Designing a minibinder against a DUF4180 domain-containing protein

The target, a DUF4180 domain-containing protein from Actinomycetes: MTDAIDLVHDIPVWLCAPDGPIVRETRDALDLIGDAGYHEARWVVLPVARLDGDFFRLRTGLAGEVLQKFAQYDMRLAVVGDITSYVEASTALRDLVRESNRGTQTWFLADLDALGARLAGTGDDRTEEPGDPRRAGVVGKG

The starting binder, 77 residues long: GKKGKGKKEKRKEKRRRIRAVKYELYEEAEKQMKRFAAELEKKNPGLSDDEVGEAQLKKTRKLFRIVENILAEMAAE

Structure prediction before any mutation:
Amino acid sequence: MTDAIDLVHDIPVWLCAPDGPIVRETRDALDLIGDAGYHEARWVVLPVARLDGDFFRLRTGLAGEVLQKFAQYDMRLAVVGDITSYVEASTALRDLVRESNRGTQTWFLADLDALGARLAGTGDDRTEEPGDPRRAGVVGKG
Amino acid sequence: GKKGKGKKEKRKEKRRRIRAVKYELYEEAEKQMKRFAAELEKKNPGLSDDEVGEAQLKKTRKLFRIVENILAEMAAE
């Protein structure tokens, strides 16, 4: 029942317990980032229960603030749990979830099994070319 | 000579530089988001909660894309 470091497919993750402190504002996210960094995690795995409902009401700005802090401190975030009712109520949130899941910074996933599958299948850092991000060819040699 | 500090050392410096710039860019993005949110409500008092949320999300995405593009160009040098 406490937050703990774990390995998922050899990737260190900070597994947050569902009954821990609620993330209600930016400083709460910074505490998680700090804890995870101290334990050398590359991901914070955060149950939906740890997020104040205002996170999912985009008008509050809380989601944007939290996601910015994770990106700013180079810590990835996996939000794990059922958010169906939220995404059905807001097209903007549905779009955020979909676009986040196409990237590598923040994922919204149903459960830990989905996280495991995603991390194993997305050993994508192996399929990602280290070369130019664009095929523009201008990629400064260099 | 032995100049070149080694490619490993130069890559380490580059990553450190990029990380510092990333922090600064996201701090600026946060300031711009707060200003945007305040002006949005002030100039558009009739927007619904969904409309406000959508506008904020759209602005956040734009700022993230700008930051990521800048960082990607620095990495590509």
């Amino acid at each position: 029942m406490t937050d703990a470091i774990d390995l998922v497919h050899d990737i260190p993750v900070w597994l947050c317990a569902p009954d821990g402190p609620i993330v209600r504002e930016t400083r709460d996210a910074l505490d998680l980032i700090g804890d995870a960094g101290y334990h050398e995690a590359r991901w914070v795995v955060l149950p939906v229960a740890r997020l104040d409902g205002d996170f999912f009401r985009l008008r509050t700005g809380l989601a944007g603030e939290v996601l910015q802090k994770f990106a700013q401190y180079d810590m990835r975030l996996a939000v794990v749990g059922d958010i169906t009712s939220y995404v059905e109520a807001s097209t903007a949130l549905r779009d955020l979830v979909r676009e986040s899941n196409r990237g590598t910074q923040t994922w919204f996933l149903a459960d830990l099994d989905a996280l495991g599958a995603r991390l194993a299948g997305t050993g994508d850092d192996r399929t990602e070319e280290p070369g130019d991000p664009r095929r523009a060819g201008v990629v400064g040699k260099g | 000579g032995k100049k070149g500090k080694g490619k490993k050392e130069k890559r380490k410096e580059k990553r450190r530089r990029i990380r510092a710039v990333k922090y600064e860019l996201y701090e600026e993005a946060e300031k711009q988001m707060k200003r945007f949110a305040a002006e949005l409500e002030k100039k558009n008092p009739g927007l619904s909660d969904d409309e406000v949320g959508e506008a904020q999300l759209k602005k956040t995405r734009k700022l993230f894309r700008i930051v990521e593009n800048i960082l990607a160009e620095m990495a590509a040098e």

The site includes a target loop and helix segment bearing Arg57 and Arg59, a helix presenting Gln68, Lys69, Ala71, Gln72 and Tyr73, and another presenting Ala92, Leu96 and Glu99. The binder's first helix lays Tyr23 and Tyr26 against target Gln72 and pairs Lys22 with target Asp74. Its second helix rests Leu57 on target Ala92 and Leu96, and both helices reach target Arg59.

Structures and binding outcomes here are computed predictions, not measurements. Each mutation is made in the binder, on the running best, which is replaced only when a design improves on it.

1. Does Ala37→His undermine what the starting design already does well? No, it is predicted to keep pace. Alanine at this first-helix position has no steady target contact. Histidine hydrogen-bonds to the backbone of target Arg59, and the backbone of binder Leu47 also gains a bond to that arginine, yet the additions bring no clear advantage.

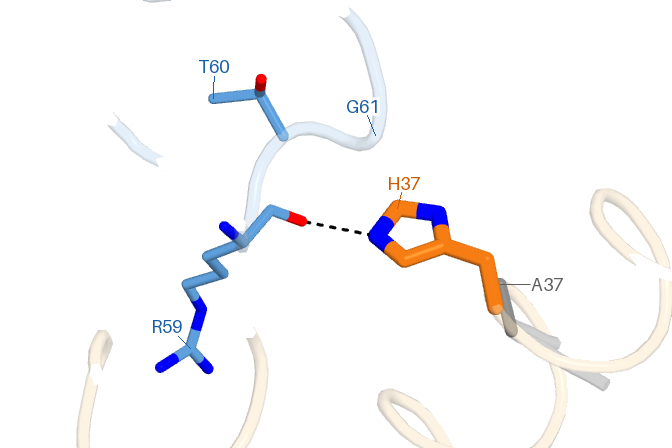
Ala37→His near target Arg59, Thr60 and Gly61, with the old side chain gray, the new one orange and target residues blue. Here and below, any dashes link polar atoms that lie close in one sampled model; the text counts only contacts that most of the models share.

2. Is there any binding benefit from Arg61→Glu? Neither benefit nor harm is predicted. This second-helix position gives up its packing against target Glu99, while binder Asp50 gains a hydrogen bond to target Thr91. The arginine's contact seems dispensable, or else is compensated.

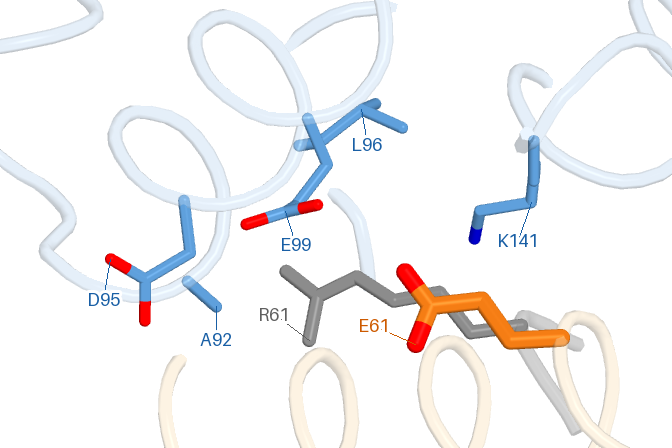
Arg61→Glu with target Asp95, Leu96 and Glu99.

3. Is the Ala29→Leu design a stronger binder? Yes, it is predicted to be stronger. Alanine only grazes target Gln68 from the first helix, whereas leucine packs against it, and binder Phe64 loses its own contact there. The longer nonpolar side chain probably covers the glutamine's carbon stem better. Leu29 is carried forward.

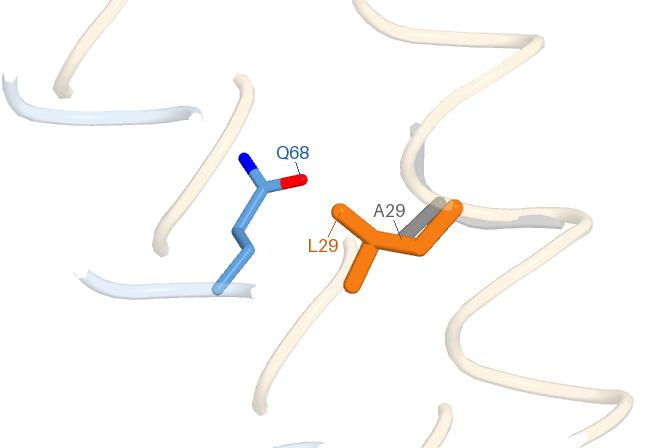
Ala29→Leu beside target Gln68.

4. What is the expected effect of Tyr26→Gln on binding? It is expected to diminish binding sharply. The first-helix tyrosine lies against target Ala71 and Gln72, and with glutamine the binder cannot be reliably placed at all. The broad ring likely provides an anchor that a flexible polar side chain cannot.

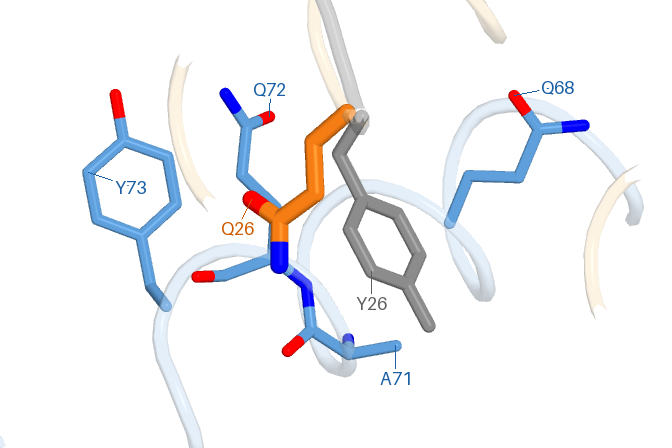
Tyr26→Gln, laid onto the earlier design's pose, with target Gln68, Ala71, Gln72 and Tyr73.

5. Does the Gln56→Tyr design outperform the running best at binding? No, it is predicted to underperform. Tyrosine preserves this second-helix position's hydrogen bond to the backbone of target Arg59 and adds packing against Arg59 and Gly61. However, binder Tyr23 and Glu27 lose their hydrogen bonds to target Gln72, and binder Tyr26 leaves target Ala71. Bulk at one end of the interface may unseat the other.

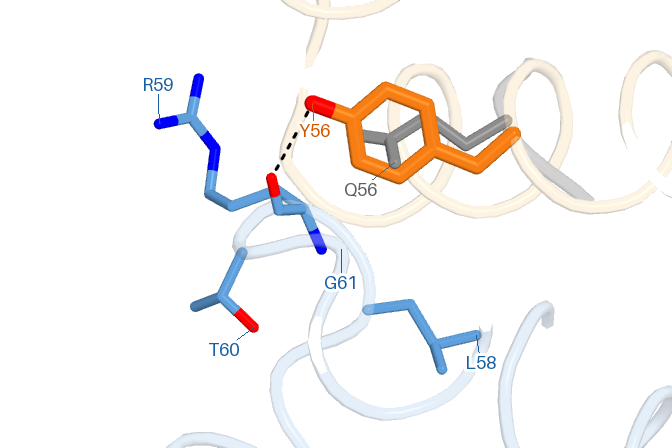
Gln56→Tyr with target Leu58, Arg59, Thr60 and Gly61.

6. Does Tyr26→His undermine what the running best does well? Yes, predicted binding falls. Histidine still touches target Gln72 and both packs against and hydrogen-bonds to Gln68, which binder Phe64 also meets again. The contact with target Ala71 is lost, suggesting that a smaller, more polar ring only partly replaces tyrosine.

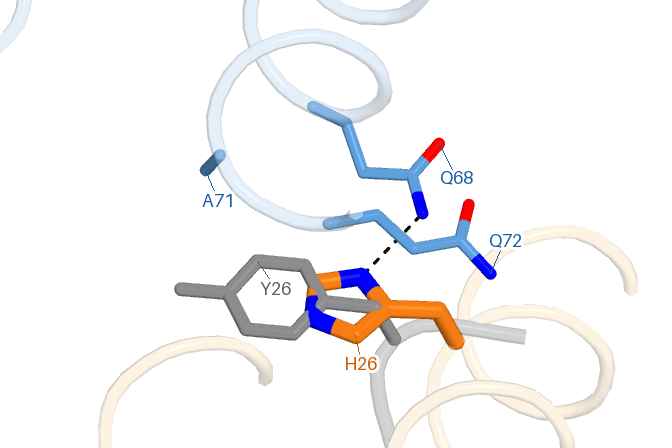
Tyr26→His with target Gln68, Ala71 and Gln72.

7. Is there any binding benefit from Met33→Gln? None, it is a predicted liability. Methionine makes no lasting target contact from the first helix, and glutamine merely brushes target Gln68. The contacts do not explain the loss, though methionine may help the binder's helices pack together.

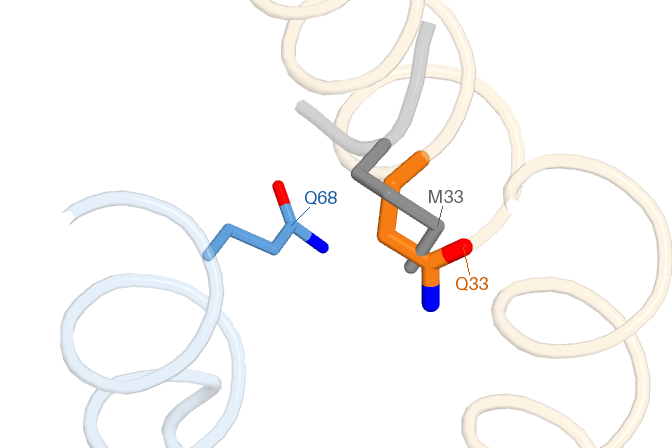
Met33→Gln near target Gln68.

8. Is the Glu30→Gly design a stronger binder? Yes, it is predicted to be far stronger. The first helix loses a salt bridge to target Lys69, and glycine only skims target Gln68, so the contacts alone do not account for the gain. Removing the side chain may let the helix settle more comfortably against the target. Gly30 joins Leu29 in the running best.

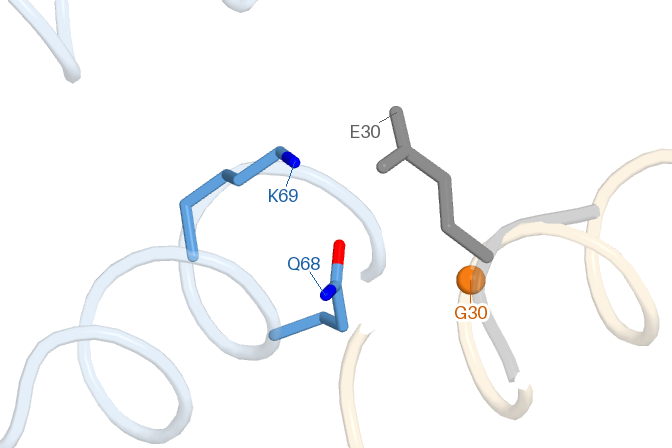
Glu30→Gly with target Gln68 and Lys69.

9. In short, what should Gln56→Thr do to binding? It is expected to diminish binding greatly. Glutamine hydrogen-bonds to the backbone of target Arg59, while the threonine design has no trustworthy bound arrangement. Threonine is shorter and less suited to a helix. Since the larger tyrosine also fares worse, glutamine seems to offer the needed reach without bulk.

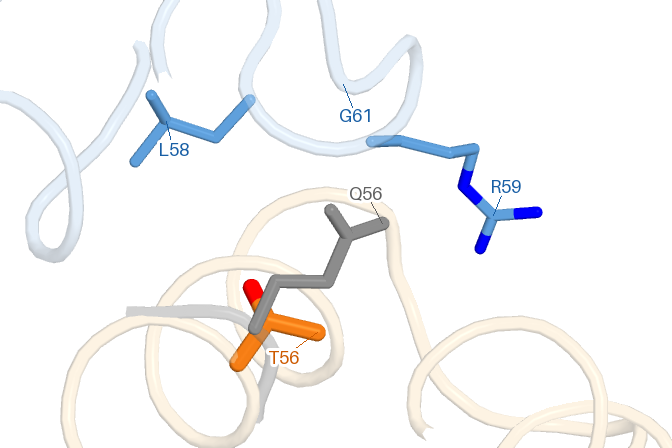
Gln56→Thr with target Leu58, Arg59 and Gly61.

10. Does the Glu41→Tyr design outperform the running best? No, its modelled binding is weaker. A salt bridge from the first helix to target Arg59 becomes a packing contact, and the binder shifts. Its second helix gains contacts with target Leu67, Leu93 and Leu96, but hydrogen bonds are lost from binder Leu47 to target Arg59 and from binder Asp50 to target Ser90 and Thr91. The extra packing apparently cannot replace the charge pairing.

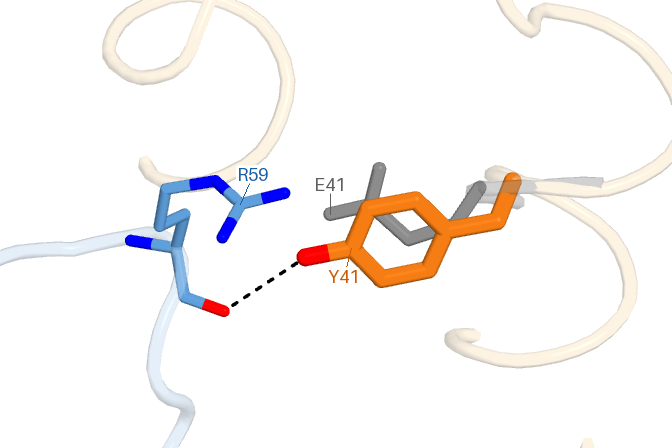
Glu41→Tyr beside target Arg59.

11. Does Ala37→His undermine the running best now that it carries Leu29 and Gly30? No, predicted binding keeps pace. Histidine again hydrogen-bonds to the backbone of target Arg59, where alanine makes no steady contact. The bond may only repay the cost of taking polar groups out of water. Ala37 stays.

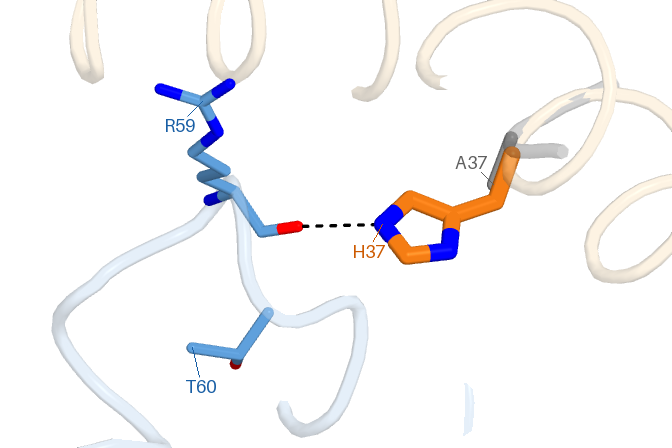
Ala37→His with target Arg59 and Thr60.

12. Does Leu47→Gly bring any binding benefit? None, it is computed to be a liability. Either residue in this binder loop hydrogen-bonds to target Arg59 through its backbone, so the contacts offer no explanation. Glycine may make the link between the helices too flexible.

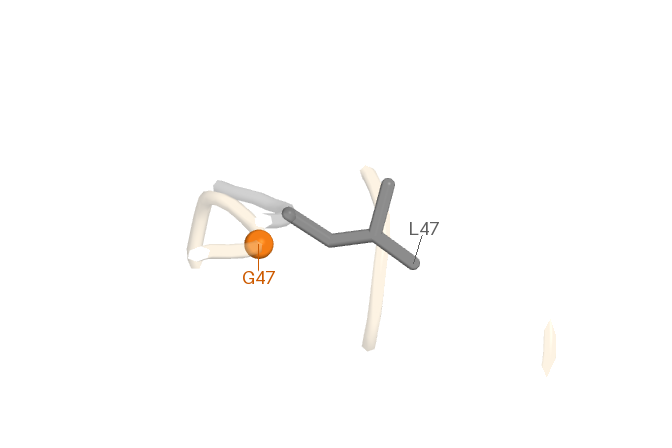
Leu47→Gly, with no target residue close enough to be drawn.

13. Is the Gly53→Asp design a stronger binder? No, it is predicted to be weaker. Glycine in the second helix lightly touches target Leu58, Arg59 and Ala92. Aspartate packs against Leu58 and hydrogen-bonds to target Ser90 and the Arg59 backbone, and packing grows elsewhere. But binder Leu47, Asp49 and Asp50 lose their polar links to target Arg59, Arg57 and Ser90, respectively. The new side chain seems to displace its neighbours.

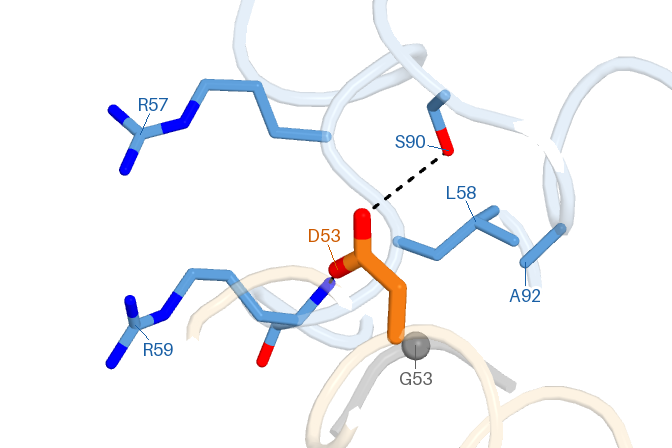
Gly53→Asp among target Arg57, Leu58, Arg59, Ser90 and Ala92.

14. What is the expected effect of Gly53→Ser? It is expected to diminish binding. Serine bonds to the backbone of target Arg59 and binder Tyr26 gains packing against target Gln68, but binder Leu47 again loses its bond to Arg59. With two polar replacements faring worse, this spot probably has little room for a side chain.

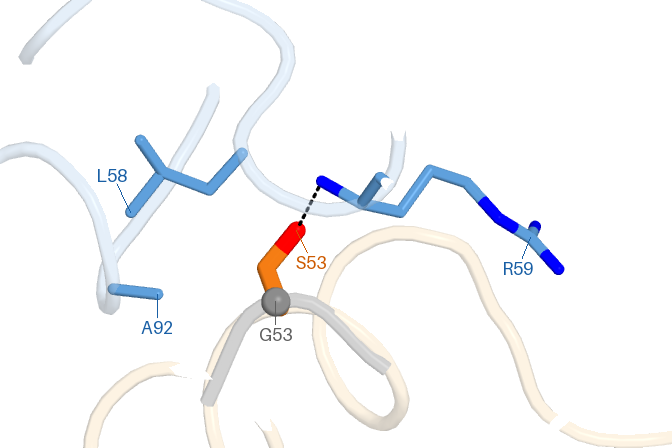
Gly53→Ser with target Leu58, Arg59 and Ala92.

15. Does the Asp50→His design outperform the running best? No, they are predicted to perform alike. Early in the second helix, aspartate hydrogen-bonds to target Ser90 and the backbone of Thr91 and Ala92, while histidine just grazes target Ala89 and Ser90. Among other changes, binder Leu47 loses its bond to target Arg59, but binder Glu54 takes up Ser90 and escapes the like charge of target Asp95, which may offset the losses.

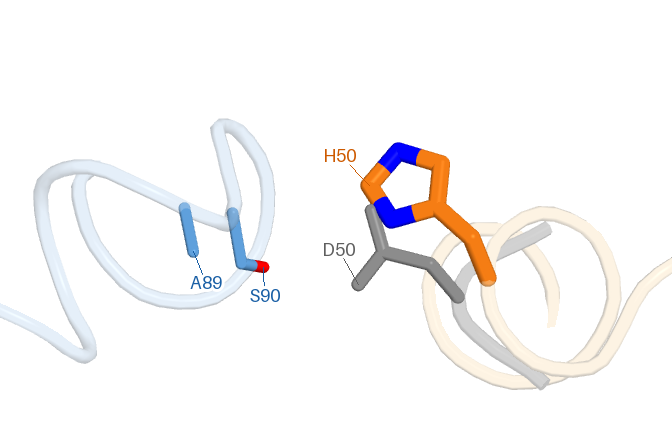
Asp50→His near target Ala89 and Ser90, with the old binder laid onto the new pose.

16. Does Arg19→Lys undermine what the running best does well? No, it holds level in the prediction. Arginine in the first helix scarcely reaches target Asp74, while lysine packs against it. Both put a positive charge near this acid, which may be why the swap matters little.

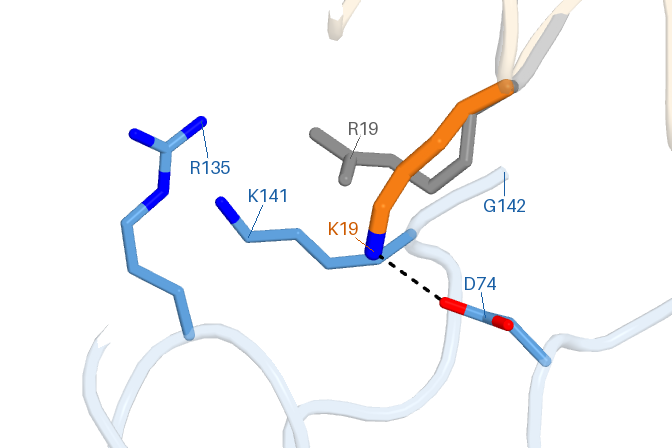
Arg19→Lys near target Asp74, Arg135, Lys141 and Gly142, with the old binder laid onto the new pose.

17. Is there any binding benefit from Thr60→Met? Yes, a predicted benefit. Threonine has no steady target contact from the second helix, whereas methionine rests on target Gly64 and the binder shifts position. A glycine leaves an open patch on a helix surface, which a long, flexible nonpolar side chain can plausibly fill. Met60 is carried forward.

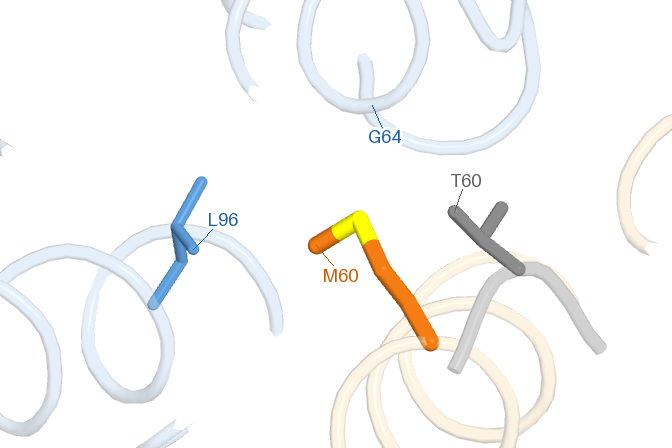
Thr60→Met with target Gly64 and Leu96.

18. Is the Arg19→Asn design a stronger binder? No, it is predicted to bind about as well. Asparagine gives up both the positive charge and the faint contact with target Asp74. Together with the lysine result, this suggests that position 19 contributes little.

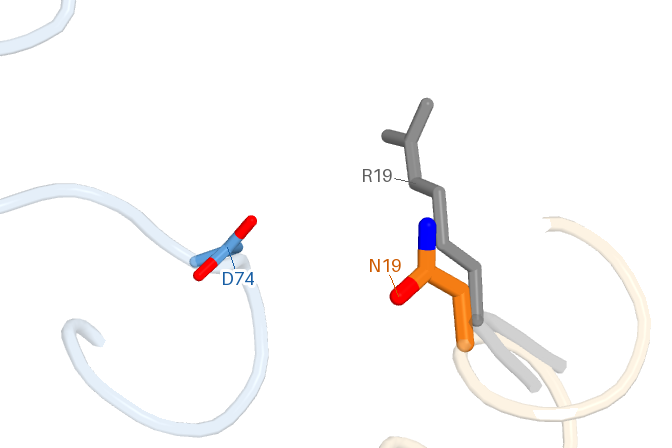
Arg19→Asn with target Asp74.

19. What effect on binding is expected from Ala72→Glu? Essentially none is expected. Neither residue holds a target contact from this position late in the second helix. Binder Asp49 gains packing against target Arg59, with no evident advantage.

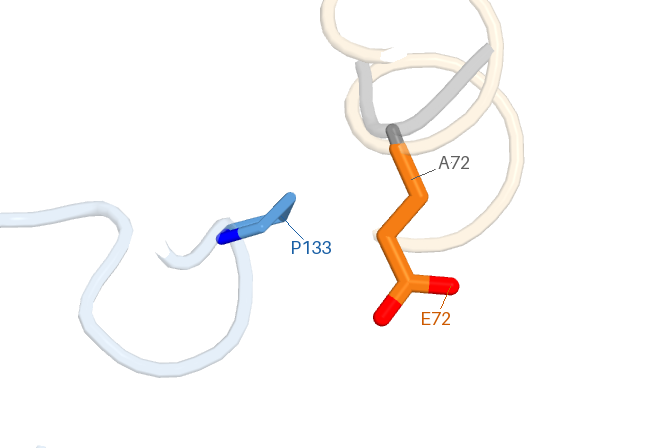
Ala72→Glu with target Pro133.

The best design overall carries Ala29→Leu/Glu30→Gly/Thr60→Met. Its interface is confidently modelled, and it is predicted to bind far better than the start.

Its sequence: GKKGKGKKEKRKEKRRRIRAVKYELYEELGKQMKRFAAELEKKNPGLSDDEVGEAQLKKMRKLFRIVENILAEMAAE

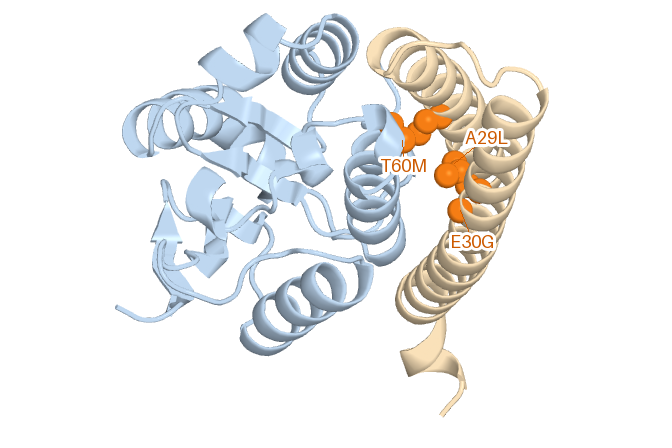
The final complex, with the target pale blue, the binder pale orange and the side chains that differ from the start as orange spheres.

Along the target surface from Gly64 to Tyr73, the predictions favor close packing: tyrosine at binder position 26, leucine at 29, glycine at 30 and methionine at 60. Binder Lys22, Tyr23 and Glu27 add contacts with target Asp74, Gln72 and Lys69, though no design tests them directly.

Around target Arg59, the predictions favor glutamate at binder position 41 for the salt bridge, glutamine at 56 to reach the backbone, and glycine at 53 to leave room. They also favor keeping binder Met33 and Leu47, perhaps to support the fold, while positions 19, 37, 50, 61 and 72 tolerate the replacements tried. They argue against shrinking binder Tyr26, removing the charge at 41, or swapping Gln56 for something shorter or bulkier, and against polar side chains at 53, whose new hydrogen bonds come at the cost of existing ones.